The target was the DRBM domain of non-structural protein 1 from Rotavirus X.

Target sequence: NYIQLLNEHSQRYGFVQPTYEIIAVVSDGHHSYQCTCYYKDMKTQSTGPSKKNAKHQAAEQMFRHQCF

Starting nanobody binder, numbered sequentially along the chain: EVQLVESGGGLVQPGGSLRLSCAASGFTFSLALLSWVRQAPGKGLEWIGRIWNDGETNYNPSLKSLVTISRDNSKNTLYLQMNSLRAEDTATYYCARTFVGPGPYPGGLSFYMVYWGQGTTVTVSS

Predicted starting complex, target first:
């Protein structure tokens, strides 16, 4: 669970916890969600079929950049 | 260790242009949120703008017509282009590695300049 792993990373190293921004995206009758994850000095962004999926994907991208 | 070193300051005439550079090391430059800030003699800090890892920029509205922020990730270098310079633009200019947190309002963000360079001085004078 990358969301939990990022929270644990922030607690371990004393950083402000990640912030997530989720918006609905409708294109050509398709409904999806875009999540932006802000943590430390960067942002990551992913799109998915649900809010949970989009958030988890953005967190995974962030974890891979921050935590090896 | 994180290092930020500004350069390119100097004396310039009113109406002139100047490009400042900020050489960075000790972190993954291409992923980082970076900002420019200035401080005029005897005044407080004034935020100029920021540039995100994807190249998106945000500017102080009062300076937007005068400045352009860019980055060259192949050189680990942040730039500030300044045009139509005036005497009030005389200041020490700093680059800073910037962190993001939640803002005071729903959907808003806050920004913290955590690592700073030593600054480069620009003097605009006849």
């Amino acid at each position: 669970n990358y969301i939990q792993l990022l929270n644990e990373h922030s607690q371990r190293y004393g950083f402000v916890q990640p912030t997530y921004e989720i918006i609905a995206v409708v294109s050509d009758g398709h409904h999806s969600y875009q999540c932006t994850c802000y943590y430390k000095d960067m942002k990551t962004q992913s799109t998915g079929p649900s809010k949970k999926n989009a958030k988890h994907q953005a967190a995974e991208q962030m974890f891979r950049h921050q935590c090896f | 260790e994180v290092q930020l070193v500004e350069s390119g300051g100097g004396l310039v005439q009113p109406g002139g242009s100047l490009r400042l550079s900020c050489a960075a090391s000790g972190f993954t430059f291409s992923l980082a949120l970076l900002s420019w800030v200035r401080q005029a003699p005897g005044k407080g800090l004034e935020w100029i703008g920021r540039i995100w890892n994807d190249g998106e920029t945000n500017y102080n509205p009062s300076l937007k017509s005068l400045v352009t922020i860019s980055r060259d990730n192949s050189k680990n270098t942040l730039y500030l282009q300044m045009n139509s310079l005036r005497a009030e633009d005389t200041a020490t200019y700093y680059c800073a590695r910037t962190f993001v947190g939640p803002g005071p309002y729903p959907g808003g963000l806050s920004f913290y300049m955590v690592y700073w360079g030593q600054g480069t001085t620009v003097t605009v004078s006849s």

All structures were computed, and every verdict on binding came from a prediction rather than a measurement.

## Candidate 1: position 99

The starting binder was the first template, the design to beat. Glutamine was put in place of its CDR3 residue Phe99, which lay against target Phe15, Lys40 and Asp41. With this substitution, predicted affinity fell sharply. No reliable pose emerged, suggesting that a polar amide could not replace the ring's packing.

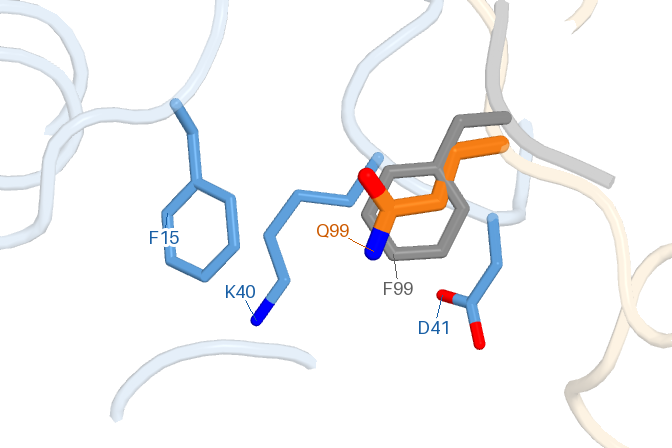
Glutamine (orange) in place of Phe99 (gray), with target Phe15, Lys40 and Asp41 in blue. Dashes in these pictures mark polar contacts in a single prediction; only those that persist from model to model count as bonds in the text.

## Candidate 2: positions 30, 100 and 101

This candidate carried arginine in place of Ser30, proline in place of Val100 and serine in place of Gly101. Ser30 had no stable contact, Val100 met target Tyr38 and bonded backbone to backbone with Lys40, and Gly101 grazed target Val16 and Thr19. When these were introduced, the modelled complex was much weaker. Its pose was uncertain; proline, lacking an amide hydrogen, may have broken the backbone pairing, but no substitution was isolated.

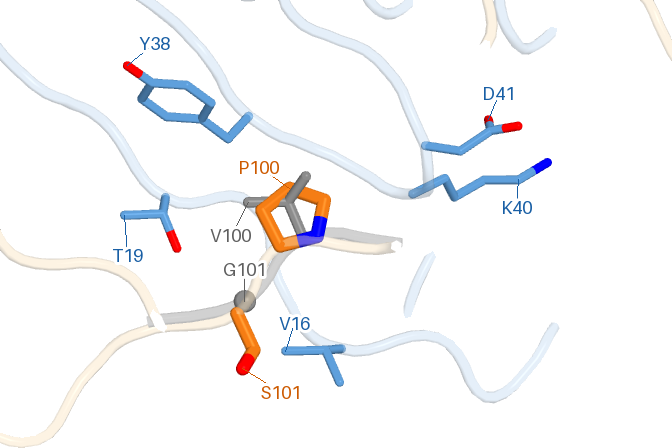
Proline and serine in place of Val100 and Gly101, near target Val16, Tyr38 and Lys40.

## Candidate 3: position 56

Tryptophan stood in place of CDR2 Glu56, a salt-bridge partner of target Lys43. In summary, the prediction was a setback. Tryptophan found no lasting contact, so the charge pair was probably lost without compensation.

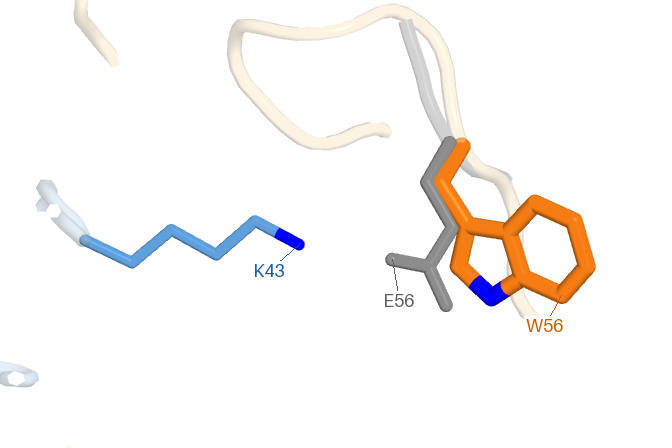
Tryptophan in place of Glu56, with target Lys43.

## Candidate 4: position 102

Methionine was tried in place of Pro102, which brushed target Val16 and Thr19. According to the prediction, this made the binder worse at holding the target. The same faint contacts remained and did not explain the loss.

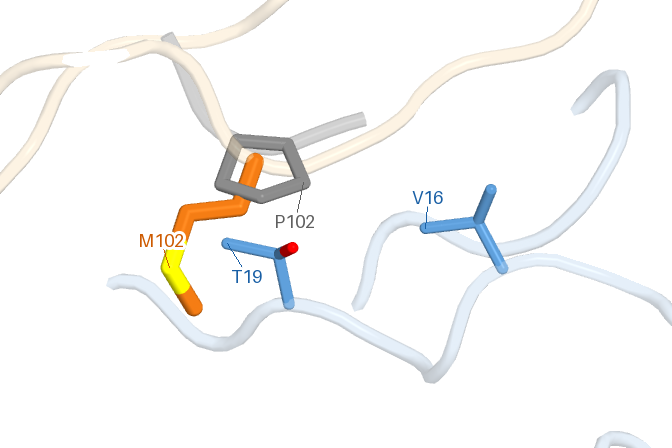
Methionine in place of Pro102, with target Val16 and Thr19.

## Candidate 5: positions 56 and 101

Aspartate in place of Glu56, which paired with target Lys43, accompanied serine in place of Gly101, which skimmed target Val16 and Thr19. With both present, expected affinity dropped steeply. No dependable pose was found. Since aspartate preserved the charge, serine seemed the likelier cause.

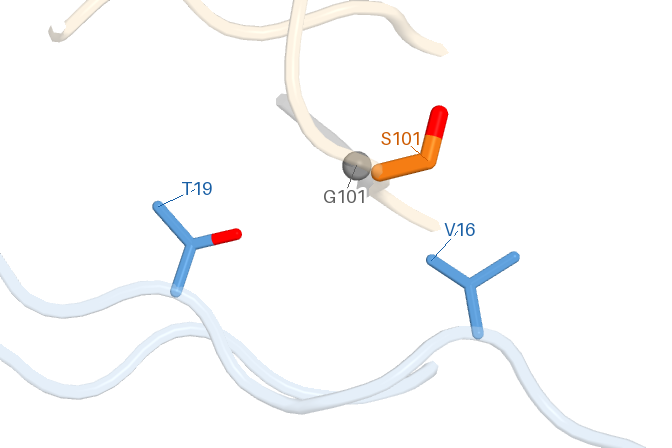
Serine in place of Gly101, with target Val16 and Thr19.

## Candidate 6: position 32

Serine went in place of CDR1 Ala32, which scarcely reached target Asp41. When it was introduced, the predicted complex was tighter. Ser32 hydrogen-bonded to that aspartate, which plausibly suited a hydroxyl better than a methyl. This candidate became the template.

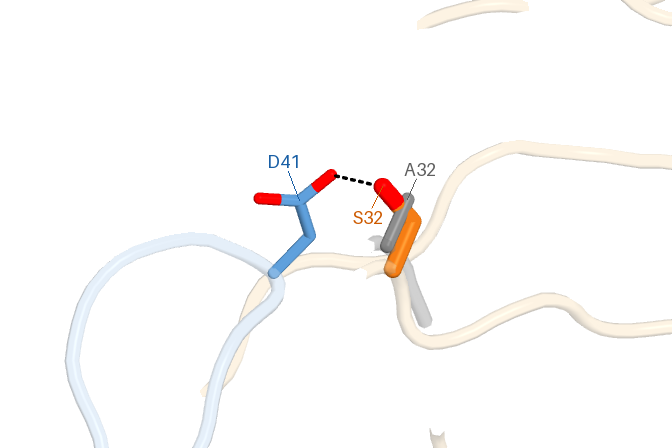
Serine in place of Ala32, with target Asp41.

## Candidate 7: positions 33, 56 and 104

The substitutions were serine in place of Leu33, aspartate in place of Glu56 and serine in place of Pro104. Leu33 packed and paired backbones with target Asp41, Glu56 bridged to target Lys43, and Pro104 had no consistent partner. The computed result was an improvement, and all three entered the template.

Ser33 kept the pairing and added a hydrogen bond to the target Asp41 backbone. Asp56 kept the salt bridge and also packed against target Lys43, while Ser104 grazed target Thr19. Elsewhere, packing grew at target Met42 and Val16 and diminished at Phe15, Tyr38 and Asp41. The extra bond may have helped, although credit could not be divided.

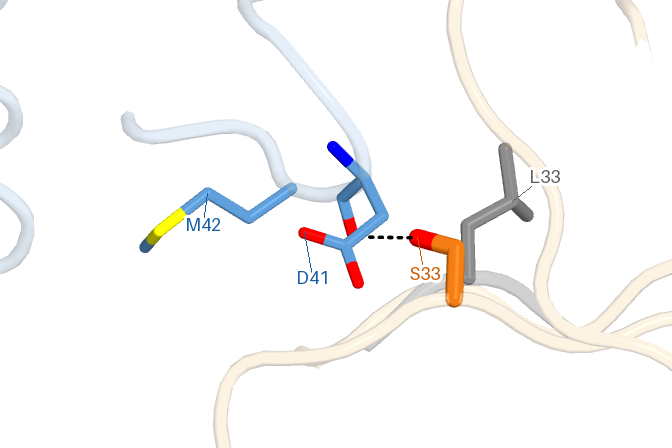
Serine in place of Leu33, with target Asp41 and Met42.

## Candidate 8: positions 99 and 105

Leucine in place of Phe99, then resting on target Lys40 and Asp41, came with histidine in place of Tyr105, which lightly touched target Thr19. By the prediction, the pair left the binder less able to hold the target. Both retained those contacts, and Leu99 also reached target Phe15, so the contacts offered no explanation.

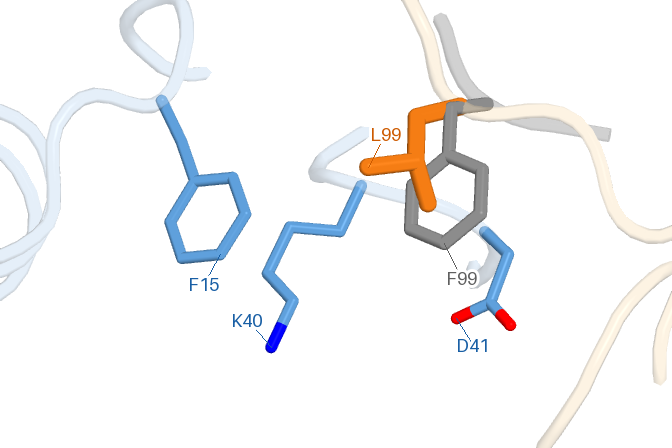
Leucine in place of Phe99, with target Phe15, Lys40 and Asp41.

## Candidate 9: positions 31 and 107

This candidate had phenylalanine in place of Leu31, which lay against target Met42 and His65, and proline in place of Gly107, which just reached target Glu21. With both present, predicted affinity rose, and both joined the template.

Each kept its predecessor's contacts. Binder Pro106 gained packing with target Tyr20 and Glu21, and binder Val100 regained target Tyr38, while binder Trp52 and Leu109 lost packing with target Met42 and Thr19, respectively. The aromatic ring may have suited its methionine and histidine neighbours, or proline may have stiffened CDR3 usefully.

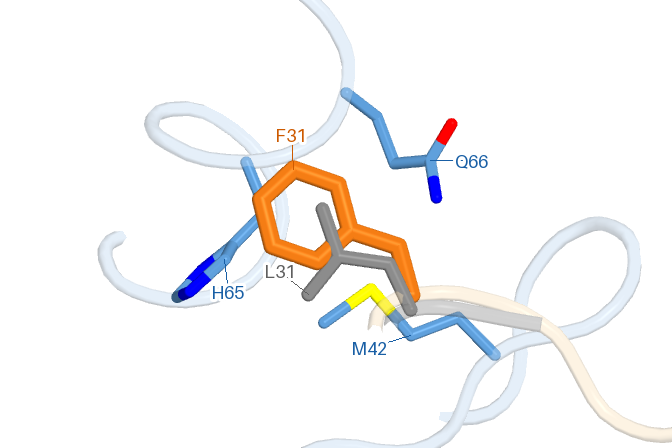
Phenylalanine in place of Leu31, with target Met42, His65 and Gln66.

## Candidate 10: positions 99 and 100

Aspartate in place of Phe99 was combined with leucine in place of Val100. Together, the old residues covered target Tyr38, Lys40 and Asp41. Once these were introduced, the computed complex was far weaker. No trustworthy pose remained. A carboxylate beside target Asp41 could have been repelled, though leucine may also have contributed.

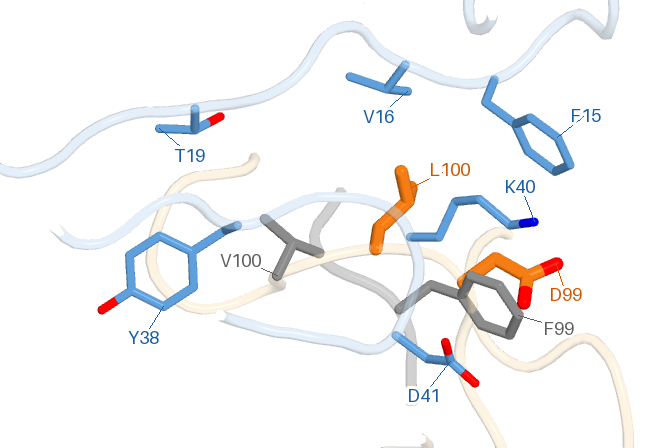
Aspartate and leucine in place of Phe99 and Val100, near target Tyr38, Lys40 and Asp41.

## Candidate 11: positions 33 and 52

Aspartate stood in place of Ser33, which bonded to the target Asp41 backbone, and isoleucine in place of Trp52, which leaned on target Tyr38 and Lys43. The prediction amounted to a major setback. The binder could not be placed reliably; charge repulsion and lost aromatic packing were both possible causes.

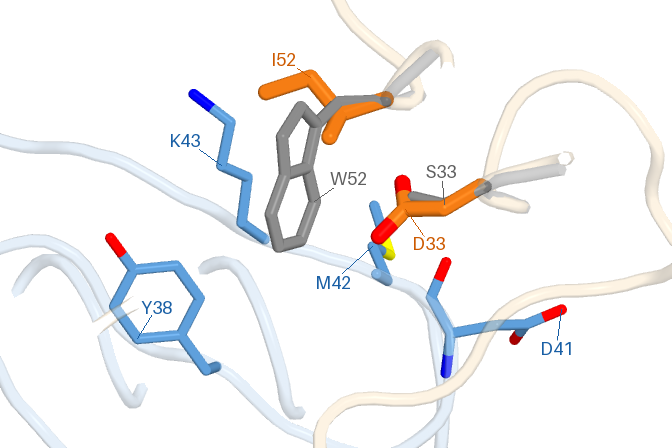
Aspartate and isoleucine in place of Ser33 and Trp52, overlaid on the template's pose near target Tyr38, Asp41 and Lys43.

## Candidate 12: position 32

Glycine was put in place of Ser32, which by then only grazed target Asp41. According to the model, this loosened the binder's hold. The marginal contact persisted and did not account for the loss; glycine perhaps made CDR1 too flexible.

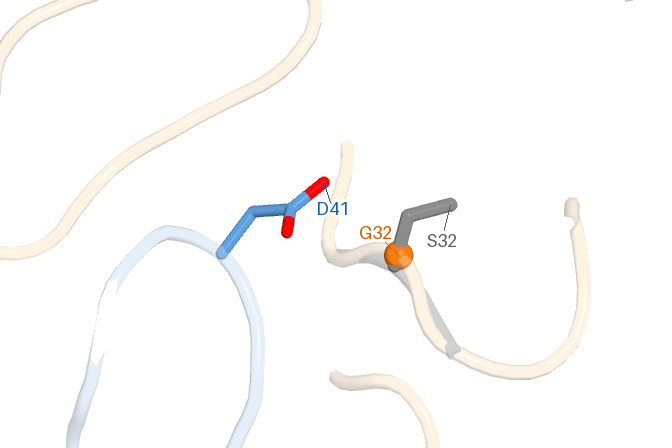
Glycine in place of Ser32, with target Asp41.

## Candidate 13: position 101

Glutamine went in place of Gly101, which brushed target Val16. With this substitution, expected affinity fell greatly. Gln101 held no stable contact, and binder Pro106 lost its packing with target Tyr20 and Tyr38. The loop's shape probably required glycine, consistent with both Ser101 candidates.

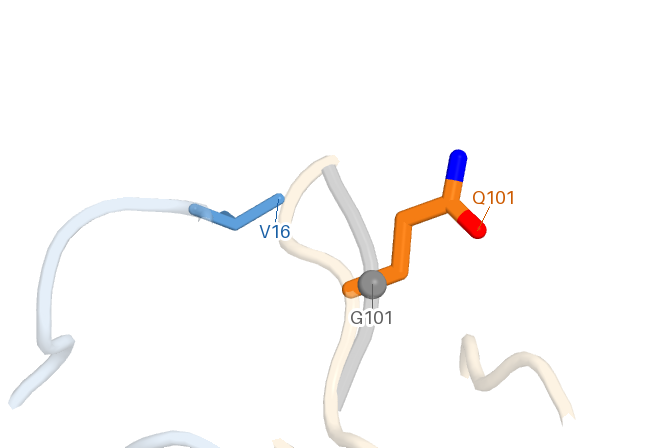
Glutamine in place of Gly101, with target Val16.

## Candidate 14: position 98

Proline was tried in place of Thr98, which hardly touched target Lys40 and Asp41. When it was introduced, the modelled complex was much weaker. The pose shifted: Pro98 and binder Val100 settled against target Asp41, but binder Phe99 lost its packing and Ser33 its extra hydrogen bond. Proline likely distorted the base of CDR3.

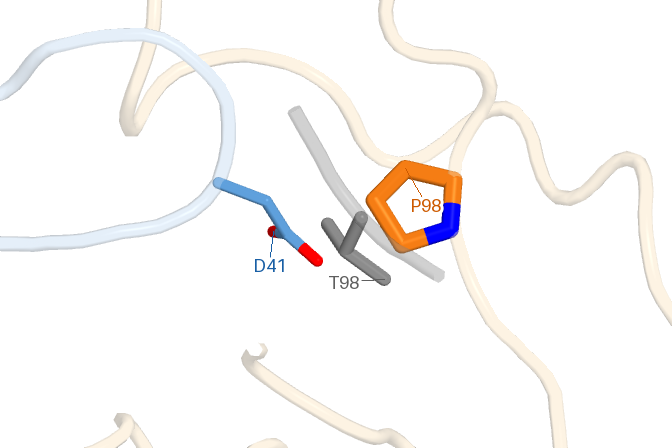
Proline in place of Thr98, with target Asp41.

## Candidate 15: positions 32, 33 and 100

Alanines in place of Ser32 and Ser33 accompanied proline in place of Val100. The serines respectively grazed and hydrogen-bonded to target Asp41, while the valine engaged target Tyr38 and the Lys40 backbone. Overall, the predicted result was a large setback.

In a shifted pose, Ala32 still grazed target Asp41, and Ala33 packed there, keeping only the backbone-to-backbone bond. Pro100 met target Lys40 without a hydrogen bond, and binder Asn53 lost its bond to target Lys43. The missing bonds probably mattered, but their effects were inseparable.

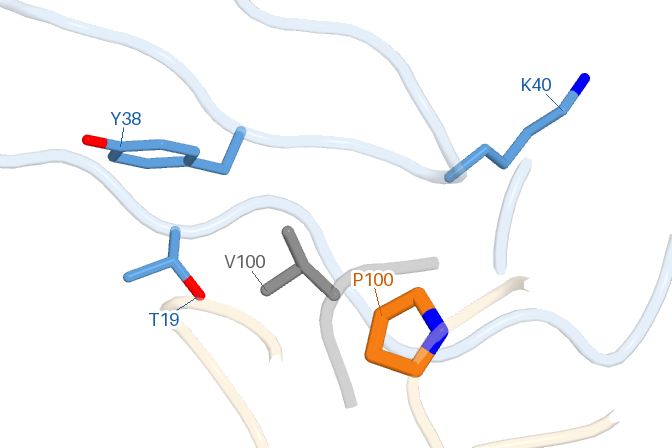
Proline in place of Val100, with target Thr19, Tyr38 and Lys40.

## Candidate 16: positions 33, 53 and 102

This candidate carried tyrosine in place of Ser33, glutamate in place of Asn53 and threonine in place of Pro102. On the target, the serine bonded to Asp41, the asparagine engaged Met42 and the Lys43 backbone, and the proline rested on Val16. According to the prediction, the binder became far worse at holding the target. No credible pose emerged; larger side chains may have crowded the target's backbone.

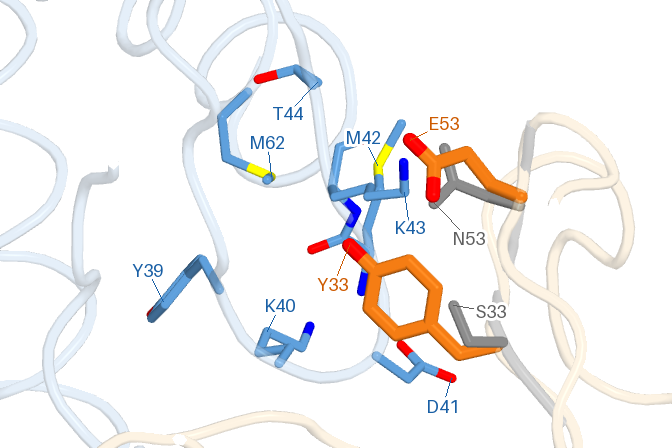
Tyrosine and glutamate in place of Ser33 and Asn53, overlaid on the template's pose near target Asp41, Met42 and Lys43.

## Candidate 17: position 31

Glutamine stood in place of Phe31, which packed against target Met42 and His65. With this substitution, predicted affinity fell. Gln31 kept both contacts and hydrogen-bonded to target His65, and binder Trp52 regained target Met42, so lost contacts were not the explanation. Stripping water from the amide may have cost more than the bond returned.

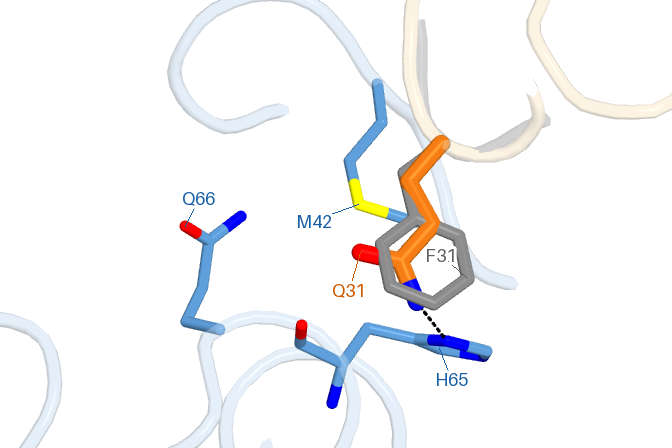
Glutamine in place of Phe31, with target Met42, His65 and Gln66.

## The resulting design

Candidate 9 was best overall and was predicted to bind far better than the starting binder. It had accumulated Phe31, Ser32, Ser33, Asp56, Ser104 and Pro107.

Final sequence: EVQLVESGGGLVQPGGSLRLSCAASGFTFSFSSLSWVRQAPGKGLEWIGRIWNDGDTNYNPSLKSLVTISRDNSKNTLYLQMNSLRAEDTATYYCARTFVGPGSYPPGLSFYMVYWGQGTTVTVSS

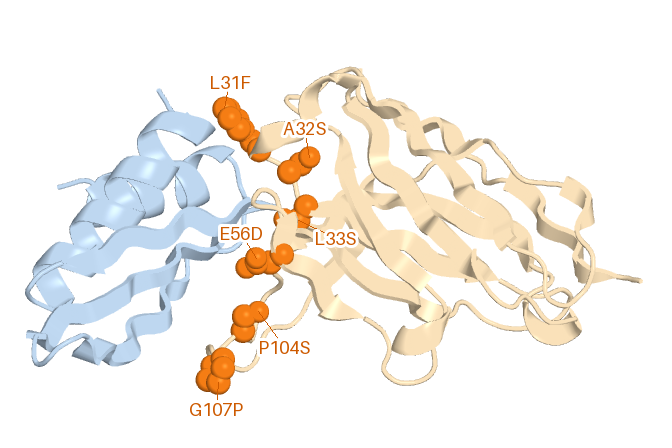
The final complex, with the target pale blue, the binder pale orange and side chains differing from the start as orange spheres.

The predictions favored a binder that gripped the target from Tyr38 to Lys43. Binder Ser33, Asn53 and Val100 hydrogen-bonded to that stretch's backbone, acidic side chains at binder positions 54 and 56 paired with target Lys43, and binder Arg97 paired with target Asp41. Packing came from the binder's aromatics at 31, 52 and 99 and its nonpolar Val100, Pro102, Pro106 and Leu109. Small residues were preferred at 32 and 33 (serine) and 101 (glycine). Positions 54, 97, 106 and 109 were never varied, and 33, 52, 53 and 100 never alone, so their requirements were less certain.

The predictions disfavored glutamine at binder positions 31 or 99, tryptophan at 56, glycine at 32, methionine at 102, a side chain at 101 and proline at 98. Combinations containing proline at 100, leucine or aspartate at 99, or an acidic or bulky aromatic residue at 33 were also disfavored.